# Substitutions in a nanobody against RsfS

The nanobody studied here covers a surface of strands, loops and a short helical stretch on ribosomal silencing factor RsfS from Eubacteriales. That surface mixes hydrophobic side chains with charges of both signs.

Target: MLTDSKKLAMEIAKIIDDKKGQDICVLNIEHISSFADYFIIASGTSTRQVKAIADEIEDKLIEKGIFPDHKEGYDTGTWILLDYLSVVVHVFVEEERHFYNLERVWKDAINENIDKA

Starting nanobody: EVQLVESGGGLVQPGGSLRLSCAASGRISSSYAMGWFRQAPGQEREFVALIFWDRGYTDYSDSAKGRFTISRDNAKNTVYLQMNSLKPEDTGVYFCAALDLRRMRYVYWGQGTQVTVSS

A model of the two together, with the target as the first chain:
């Protein structure tokens, strides 16, 4: 059964995929955290692509009346945070993705694949 | 805006125990995790243990697992590290840190407390 936060997370993941984002992770953190339901982590190959991904996420969600509570890092574009409260989105250039080495933080998150069918 | 102050370090013999404390100057957000890191001279700072502030989920490095226990007291804004069966390899400066889970980065660090395990 898809929740509103799961539907939002999957929609964001599809937007990232359509913009050719790489290594997209949709992490269900509902069972280990009370502050959010999903984390989405993805990479771009350049700051230009990272900014383009973030722009598309915002543009598509604004059409539905959905706005981020907080946005950070857009000016540099090396690591952009879009915080939609129940869903938190991180898009960064691959060299900044060293936070994947914090995999122990999210080791018990449920990684949910994007539906490819 | 949040200050972290460690205490409880000292000199202890191999096999001994120490309990470190980390007091925070303000309320710690439910979206934070608190952790302990350590650094020996000439080495990089390494992860020891982490606890989610709200739900208490914990994780440990391989070297700490089974010997160290992280805990917290939300009411006192304090994180603890109980260190048992200490070895000379555990010698170093121990740092408390606050991880902002939404931003996925460490936003506050303490000044550190020295732990020395020696005969």
């Amino acid at each position: 059964m898809l929740t509103d936060s799961k539907k939002l997370a999957m929609e964001i993941a599809k937007i990232i995929d359509d913009k050719k984002g790489q290594d997209i992770c949709v992490l269900n953190i509902e069972h280990i955290s009370s502050f959010a339901d999903y984390f989405i982590i993805a990479s771009g190959t350049s700051t230009r692509q990272v900014k383009a991904i973030a722009d598309e996420i915002e543009d598509k969600l604004i059409e539905k009346g959905i706005f981020p509570d907080h946005k950070e890092g857009y000016d540099t574009g090396t690591w952009i945070l879009l915080d939609y409260l129940s869903v938190v989105v991180h898009v960064f250039v691959e060299e900044e993705r060293h936070f994947y080495n914090l995999e122990r933080v999210w080791k018990d998150a449920i990684n949910e694949n994007i539906d490819k069918a | 805006e949040v200050q972290l102050v460690e205490s409880g370090g000292g000199l202890v013999q191999p096999g001994g125990s120490l309990r470190l404390s980390c007091a925070a100057s303000g309320r710690i957000s439910s979206s934070y995790a608190m952790g302990w890191f350590r650094q020996a001279p000439g080495q990089e700072r390494e992860f020891v243990a982490l606890i989610f502030w709200d739900r208490g989920y914990t994780d440990y490095s391989d070297s700490a697992k089974g010997r160290f226990t992280i805990s917290r007291d939300n009411a006192k804004n304090t994180v603890y590290l109980q260190m048992n069966s200490l070895k000379p390899e555990d010698t170093g400066v121990y740092f408390c840190a606050a991880l902002d889970l939404r931003r996925m980065r460490y936003v506050y660090w303490g000044q550190g407390t020295q732990v020395t395990v020696s005969s």

All structures and outcomes are computer predictions, and none is confirmed by experiment. Numbering runs sequentially along each chain, without an antibody scheme. Each round alters the best binder so far, called the template. Substitutions come in pairs, so assigning credit is a matter of inference.

## Round 1: Ser31Val and Phe52Ser

Ser31 in CDR1 touches the target's Phe35, while Phe52 in CDR2 lies against its Ile32, Val105 and Trp106. The variant is predicted to bind far worse. No reliable pose emerges, perhaps because serine is too small and polar to cover that hydrophobic patch.

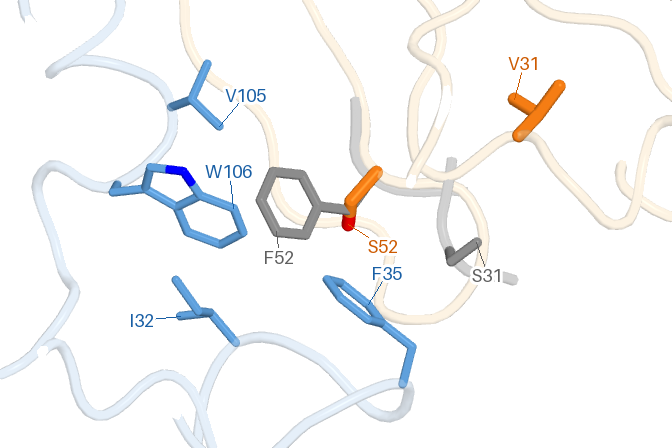
Phe52Ser and Ser31Val, overlaid on the earlier pose near Ile32, Phe35, Val105 and Trp106, with old side chains gray, new ones orange and target residues blue. In every panel, a dashed line is a polar contact in that particular model; only those that persist from model to model count as bonds in the text.

## Round 2: Asp54His and Met104Phe

Asp54 in CDR2 hydrogen-bonds to the target's Ser34, and Met104 in CDR3 rests on its Phe39, Trp79 and His90. The modelled interface deteriorates. His54 keeps the hydrogen bond, but Phe104 trades Phe39 and His90 for target residues around Leu102. A rigid ring may fit less well than flexible methionine.

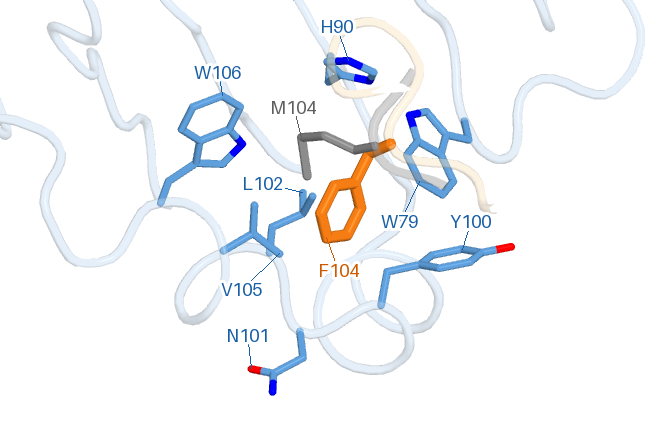
Met104Phe among target residues including Trp79, His90 and Leu102.

## Round 3: Phe52Tyr and Leu101Phe

Phe52 covers the target's Ile32, Val105 and Trp106, and Leu101 in CDR3 meets its Phe35 and Trp106. A weaker binder is expected. Tyr52 retains only Ile32, while Phe101 reaches the target's Ile29, Phe35, Phe39 and Val105. Neither now touches Trp106, which may outweigh the added contacts.

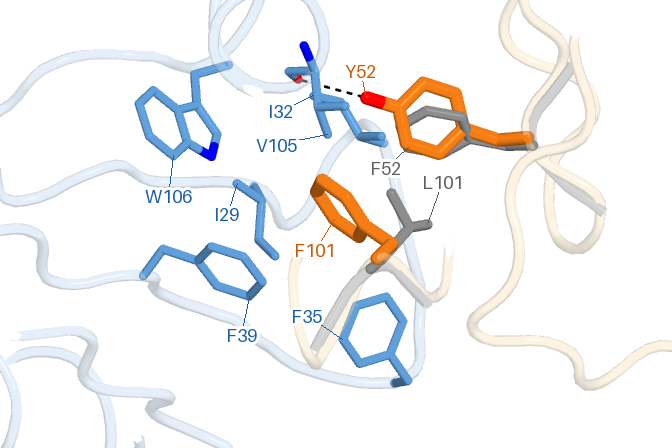
Leu101Phe and Phe52Tyr near the target's Ile32, Phe35, Val105 and Trp106.

## Round 4: Tyr57His and Arg105Lys

Tyr57 in CDR2 touches the target's Ile32 and hydrogen-bonds to its Lys107 and Asp108. Arg105 in CDR3 forms a salt bridge with target Glu72. This pair is predicted to bind better and becomes the template. His57 keeps everything except the Lys107 bond, and Lys105 preserves the bridge, so the contacts leave the gain unexplained.

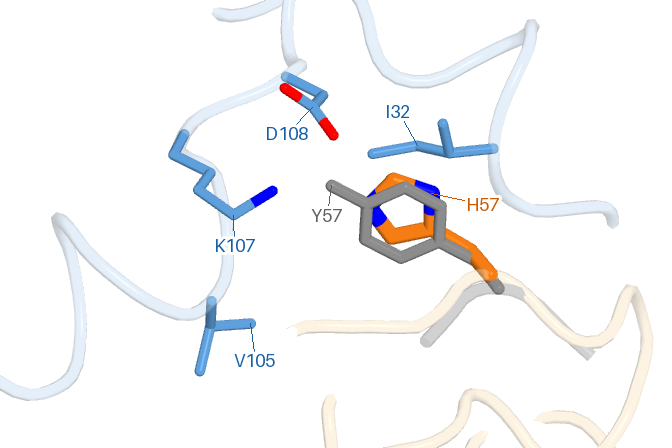
Tyr57His beside the target's Ile32, Lys107 and Asp108.

## Round 5: Asp59Glu and Leu101Tyr

Asp59 in CDR2 pairs with the target's positively charged Arg104 and Lys107, while Leu101 contacts its Phe35 and Trp106. The modelled interface deteriorates sharply, and the pose shifts. Glu59 loses the salt bridges and approaches target Asp108, where repulsion is likely. Tyr101 leaves Phe35 and hydrogen-bonds to target Ser33.

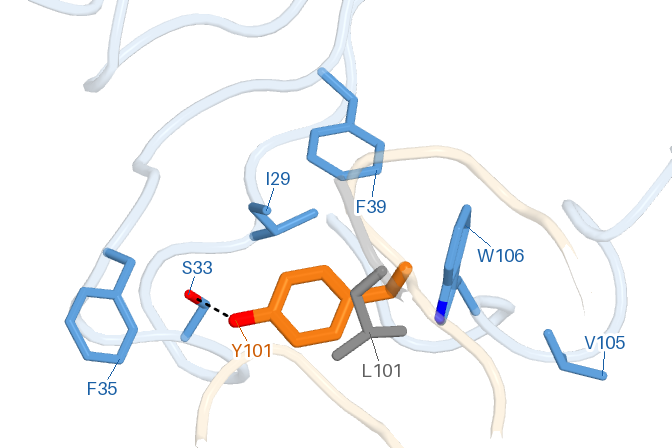
Leu101Tyr near the target's Ser33, Phe35 and Trp106.

## Round 6: His57Arg and Arg102Gly

His57 contacts the target's Ile32 and Asp108. Arg102 in CDR3 bridges to its Asp83, lies against Phe35 and hydrogen-bonds to the backbone at Phe35 and Leu85. Predicted binding is much worse. Arg57 gains a salt bridge with Asp108, but Gly102 keeps only a backbone bond to target His90. Dismantling the arginine's network is the likelier cause.

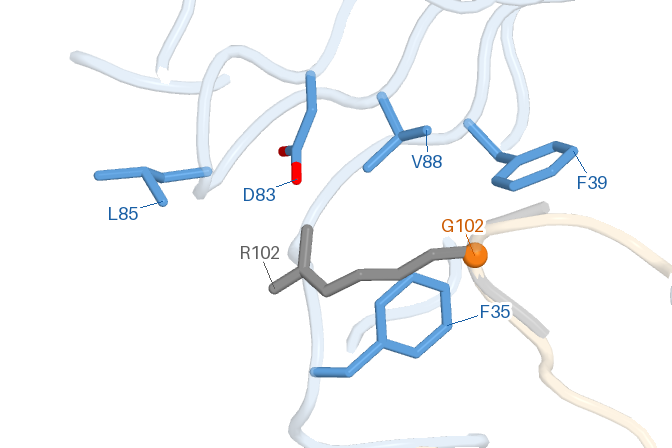
Arg102Gly with the target's Phe35, Asp83 and Leu85.

## Round 7: Arg103Ile and Tyr106His

In CDR3, Arg103 forms a salt bridge with the target's Glu72, and Tyr106 has no consistent partner. The variant is expected to be a weaker binder. Both new residues merely graze the target. Isoleucine may be a poor neighbour for the charged Glu72, although the histidine could also contribute.

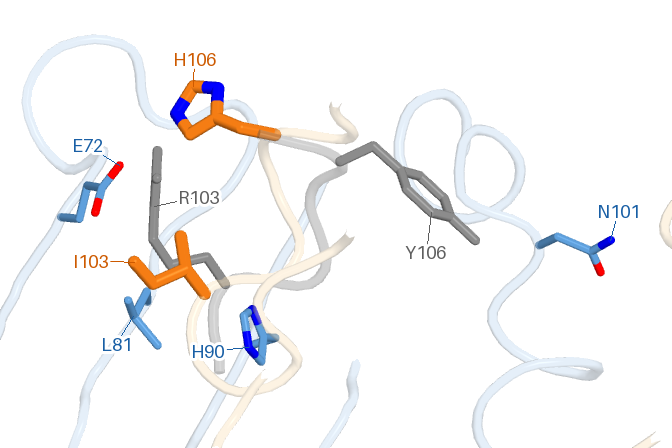
Arg103Ile and Tyr106His near the target's Glu72, Leu81 and His90.

## Round 8: Arg55Lys and Leu101Phe

Arg55 in CDR2 bonds to the backbone of target Glu30 and touches its Ser33 and Ser34. Leu101 sits against target Phe35 and Trp106. The pair is predicted to bind far worse. Lys55 preserves the arginine's contacts, but Phe101 again misses Trp106, as does the binder's Phe52. Suspicion therefore falls on the bulkier residue at 101.

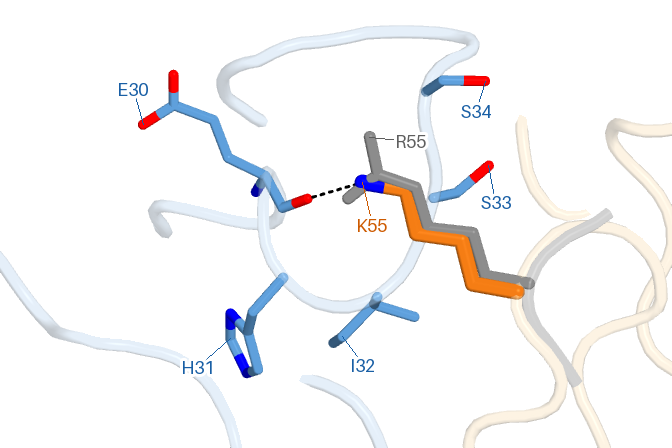
Arg55Lys along the target's Glu30 to Ser34.

## Round 9: Leu101Pro and Arg103Thr

Leu101 contacts the target's Phe35 and Trp106, and Arg103 pairs with its Glu72. The modelled interface deteriorates greatly. Pro101 keeps both partners, while Thr103 loses the bridge and the binder's Met104 leaves target His90. Proline restricts the backbone and may distort CDR3 despite the retained contacts.

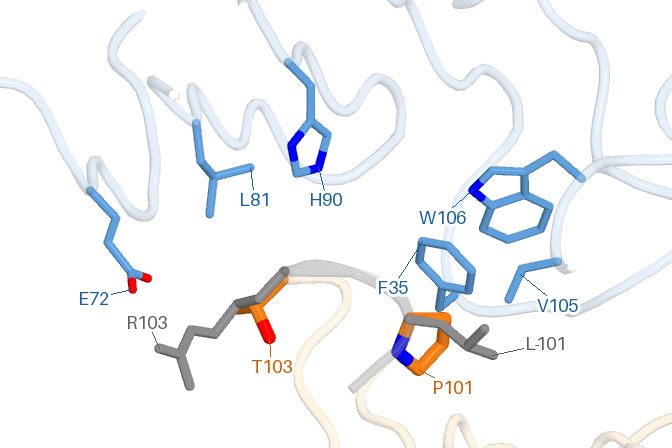
Leu101Pro and Arg103Thr near the target's Phe35, Glu72 and Trp106.

## Round 10: Phe52Arg and Lys105Gly

Phe52 rests on the target's Ile32, Val105 and Trp106, and Lys105 bridges to its Glu72. A much weaker binder is expected, and the complex cannot be placed with confidence. Burying a charge in the hydrophobic patch would be costly, and glycine may also loosen CDR3.

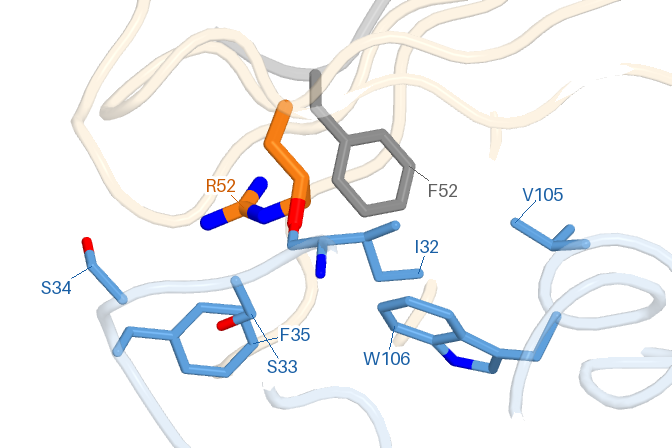
Phe52Arg near the target's Ile32, Val105 and Trp106.

## Round 11: Phe52Leu and Lys105Gly

The same positions change, with Phe52 again starting on the hydrophobic patch and Lys105 paired with target Glu72. This variant is predicted to bind far worse than the template. Leu52 holds the target's Ile32 and Trp106 but not Val105. Gly105 loses the bridge, and the binder's Arg102 and Met104 each lose a contact, suggesting a disturbed CDR3.

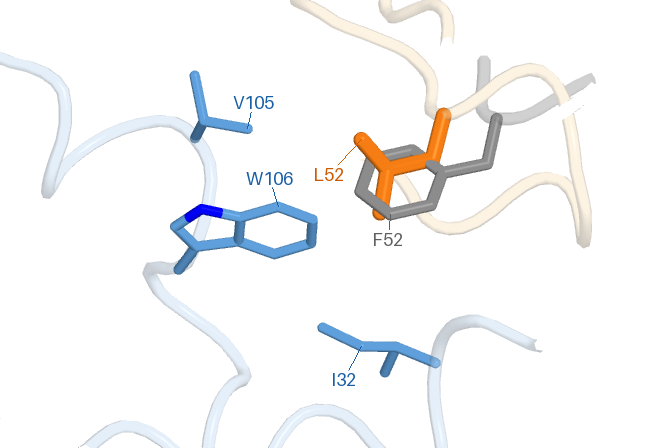
Phe52Leu against the target's Ile32, Val105 and Trp106.

## Round 12: His57Asn and Arg103Gln

His57 touches the target's Ile32 and bonds to its Asp108, while Arg103 pairs with its Glu72. Predicted binding is essentially unchanged, and the template stays. Asn57 keeps the Asp108 bond, and Gln103 only brushes the target. The bridge from 103 thus seems dispensable, unless new bonds from the binder's Ser30 and Asp54 compensate.

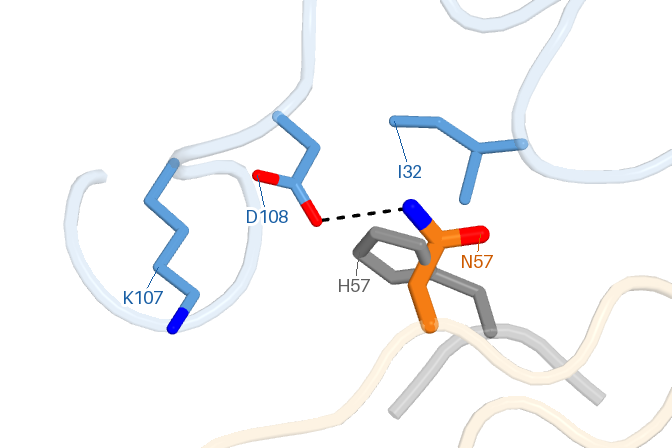
His57Asn beside the target's Ile32, Lys107 and Asp108.

## Round 13: Leu50Pro and Phe52Leu

In the template, Leu50 in CDR2 hardly reaches the target's Val105, while Phe52 covers its Ile32, Val105 and Trp106. The modelled interface improves, and both substitutions carry forward. Pro50 settles against target Arg104 and Val105, Leu52 keeps the ring's partners, and framework Asp62 gains a salt bridge to Arg104. The smaller side chains may allow a closer fit. Leucine is evidently acceptable here, which points toward Lys105Gly as the problem in round 11.

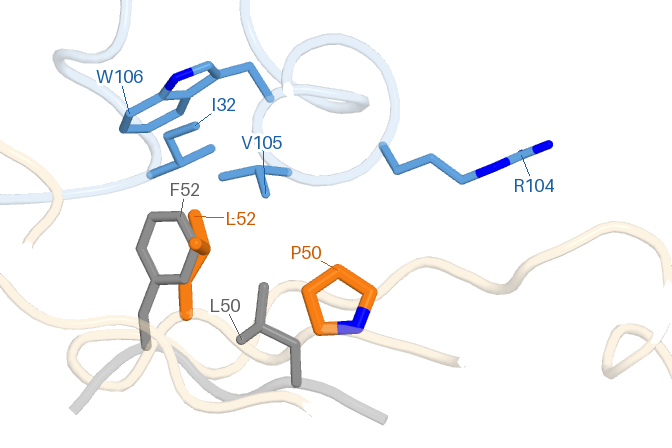
Phe52Leu and Leu50Pro with the target's Ile32, Arg104, Val105 and Trp106.

## Round 14: Asp54Tyr and Thr58Ser

In CDR2, Asp54 touches the target's Ser33 and hydrogen-bonds to its Ser34, while Thr58 skims its Lys107. The variant is expected to be a stronger binder and becomes the template. Tyr54 lies across target Ile32, Ser33 and Ser34, and the binder's Ser30 now bonds to Ser34. Ser58 remains peripheral, so the ring's broader coverage is the likelier benefit.

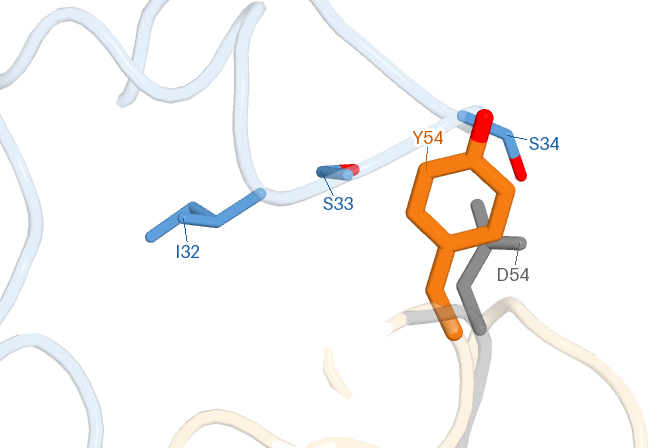
Asp54Tyr over the target's Ile32, Ser33 and Ser34.

## Round 15: Asp59Trp and Arg103His

Asp59 bridges to the target's Arg104 and touches its Lys107, and Arg103 pairs with its Glu72. The pair is predicted to bind far worse, with no dependable pose. Since position 103 tolerates glutamine in round 12, the stronger suspect is the bulky, uncharged tryptophan facing basic residues.

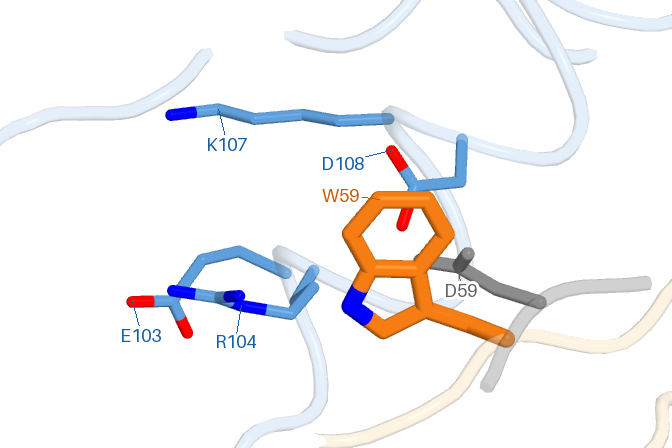
Asp59Trp near the target's Arg104, Lys107 and Asp108.

## Round 16: Tyr54Gly and Tyr106Thr

Tyr54 covers the target's Ile32 to Ser34, whereas Tyr106 only grazes its Tyr100. The modelled interface deteriorates severely. The pose moves, Gly54 scarcely reaches Ser34, and Thr106 finds no stable partner. Uncovering the target loop probably matters, though Tyr106 might also support the shape of CDR3.

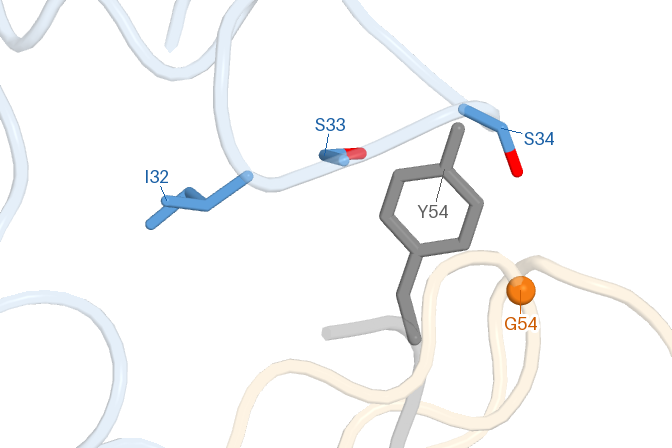
Tyr54Gly beside the target's Ile32, Ser33 and Ser34.

## Round 17: Arg55Gly and Met104Pro

Arg55 now bonds to the backbone of target His31, and Met104 nestles among the target's Phe39, His90, Leu102 and Trp106. A far weaker binder is expected. In a shifted pose, Gly55 loses its bond and Pro104 meets target Trp79 and Leu81 instead. Proline probably cannot fill the methionine's site, and either substitution could reshape its loop.

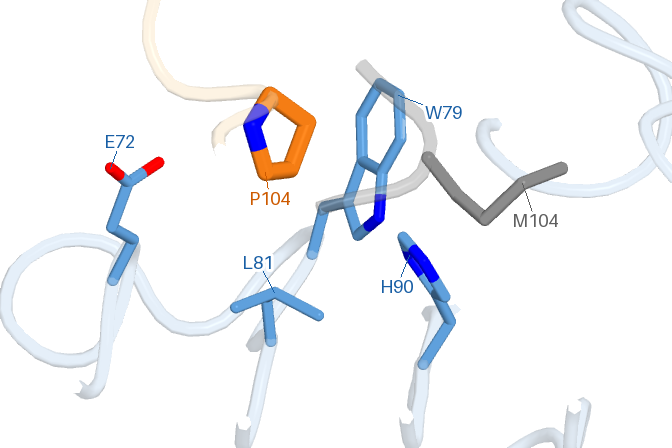
Met104Pro near the target's Glu72, Trp79, Leu81 and His90, with the old binder overlaid on the new pose.

## The resulting design

The best design comes from round 14 and carries Leu50Pro, Phe52Leu, Asp54Tyr, Tyr57His, Thr58Ser and Arg105Lys. It is predicted to bind far better than the starting nanobody, with a confidently modelled interface.

Final nanobody: EVQLVESGGGLVQPGGSLRLSCAASGRISSSYAMGWFRQAPGQEREFVAPILWYRGHSDYSDSAKGRFTISRDNAKNTVYLQMNSLKPEDTGVYFCAALDLRRMKYVYWGQGTQVTVSS

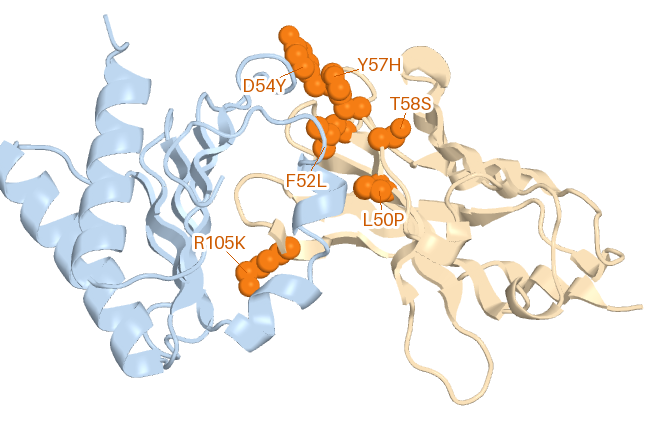
The final complex, with the target pale blue, the binder pale orange and side chains that differ from the start as orange spheres.

## What this target wants

The predictions favor hydrophobic cover over the target's Ile32, Phe35, Val105 and Trp106. In the binder, that means Pro50 with Leu52, leucine at 101, and tyrosine at 54 lying along the target loop. Flexible Met104 suits the neighbouring site by target Phe39 and His90.

Around this core, they favor matched charges: Arg102 facing the target's Asp83 and nearby backbone, and Asp59 and Asp62 facing its Arg104. Histidine suits binder position 57, and a long polar residue appears sufficient at 103. Lysine is worth keeping at 105, although its bridge to target Glu72 is not evident in the final model.

The substitutions to avoid, each seen only alongside another change, are polar or charged residues at binder position 52, larger residues at 59, aromatics or proline at 101 and 104, and glycine at 54, 55, 102 or 105.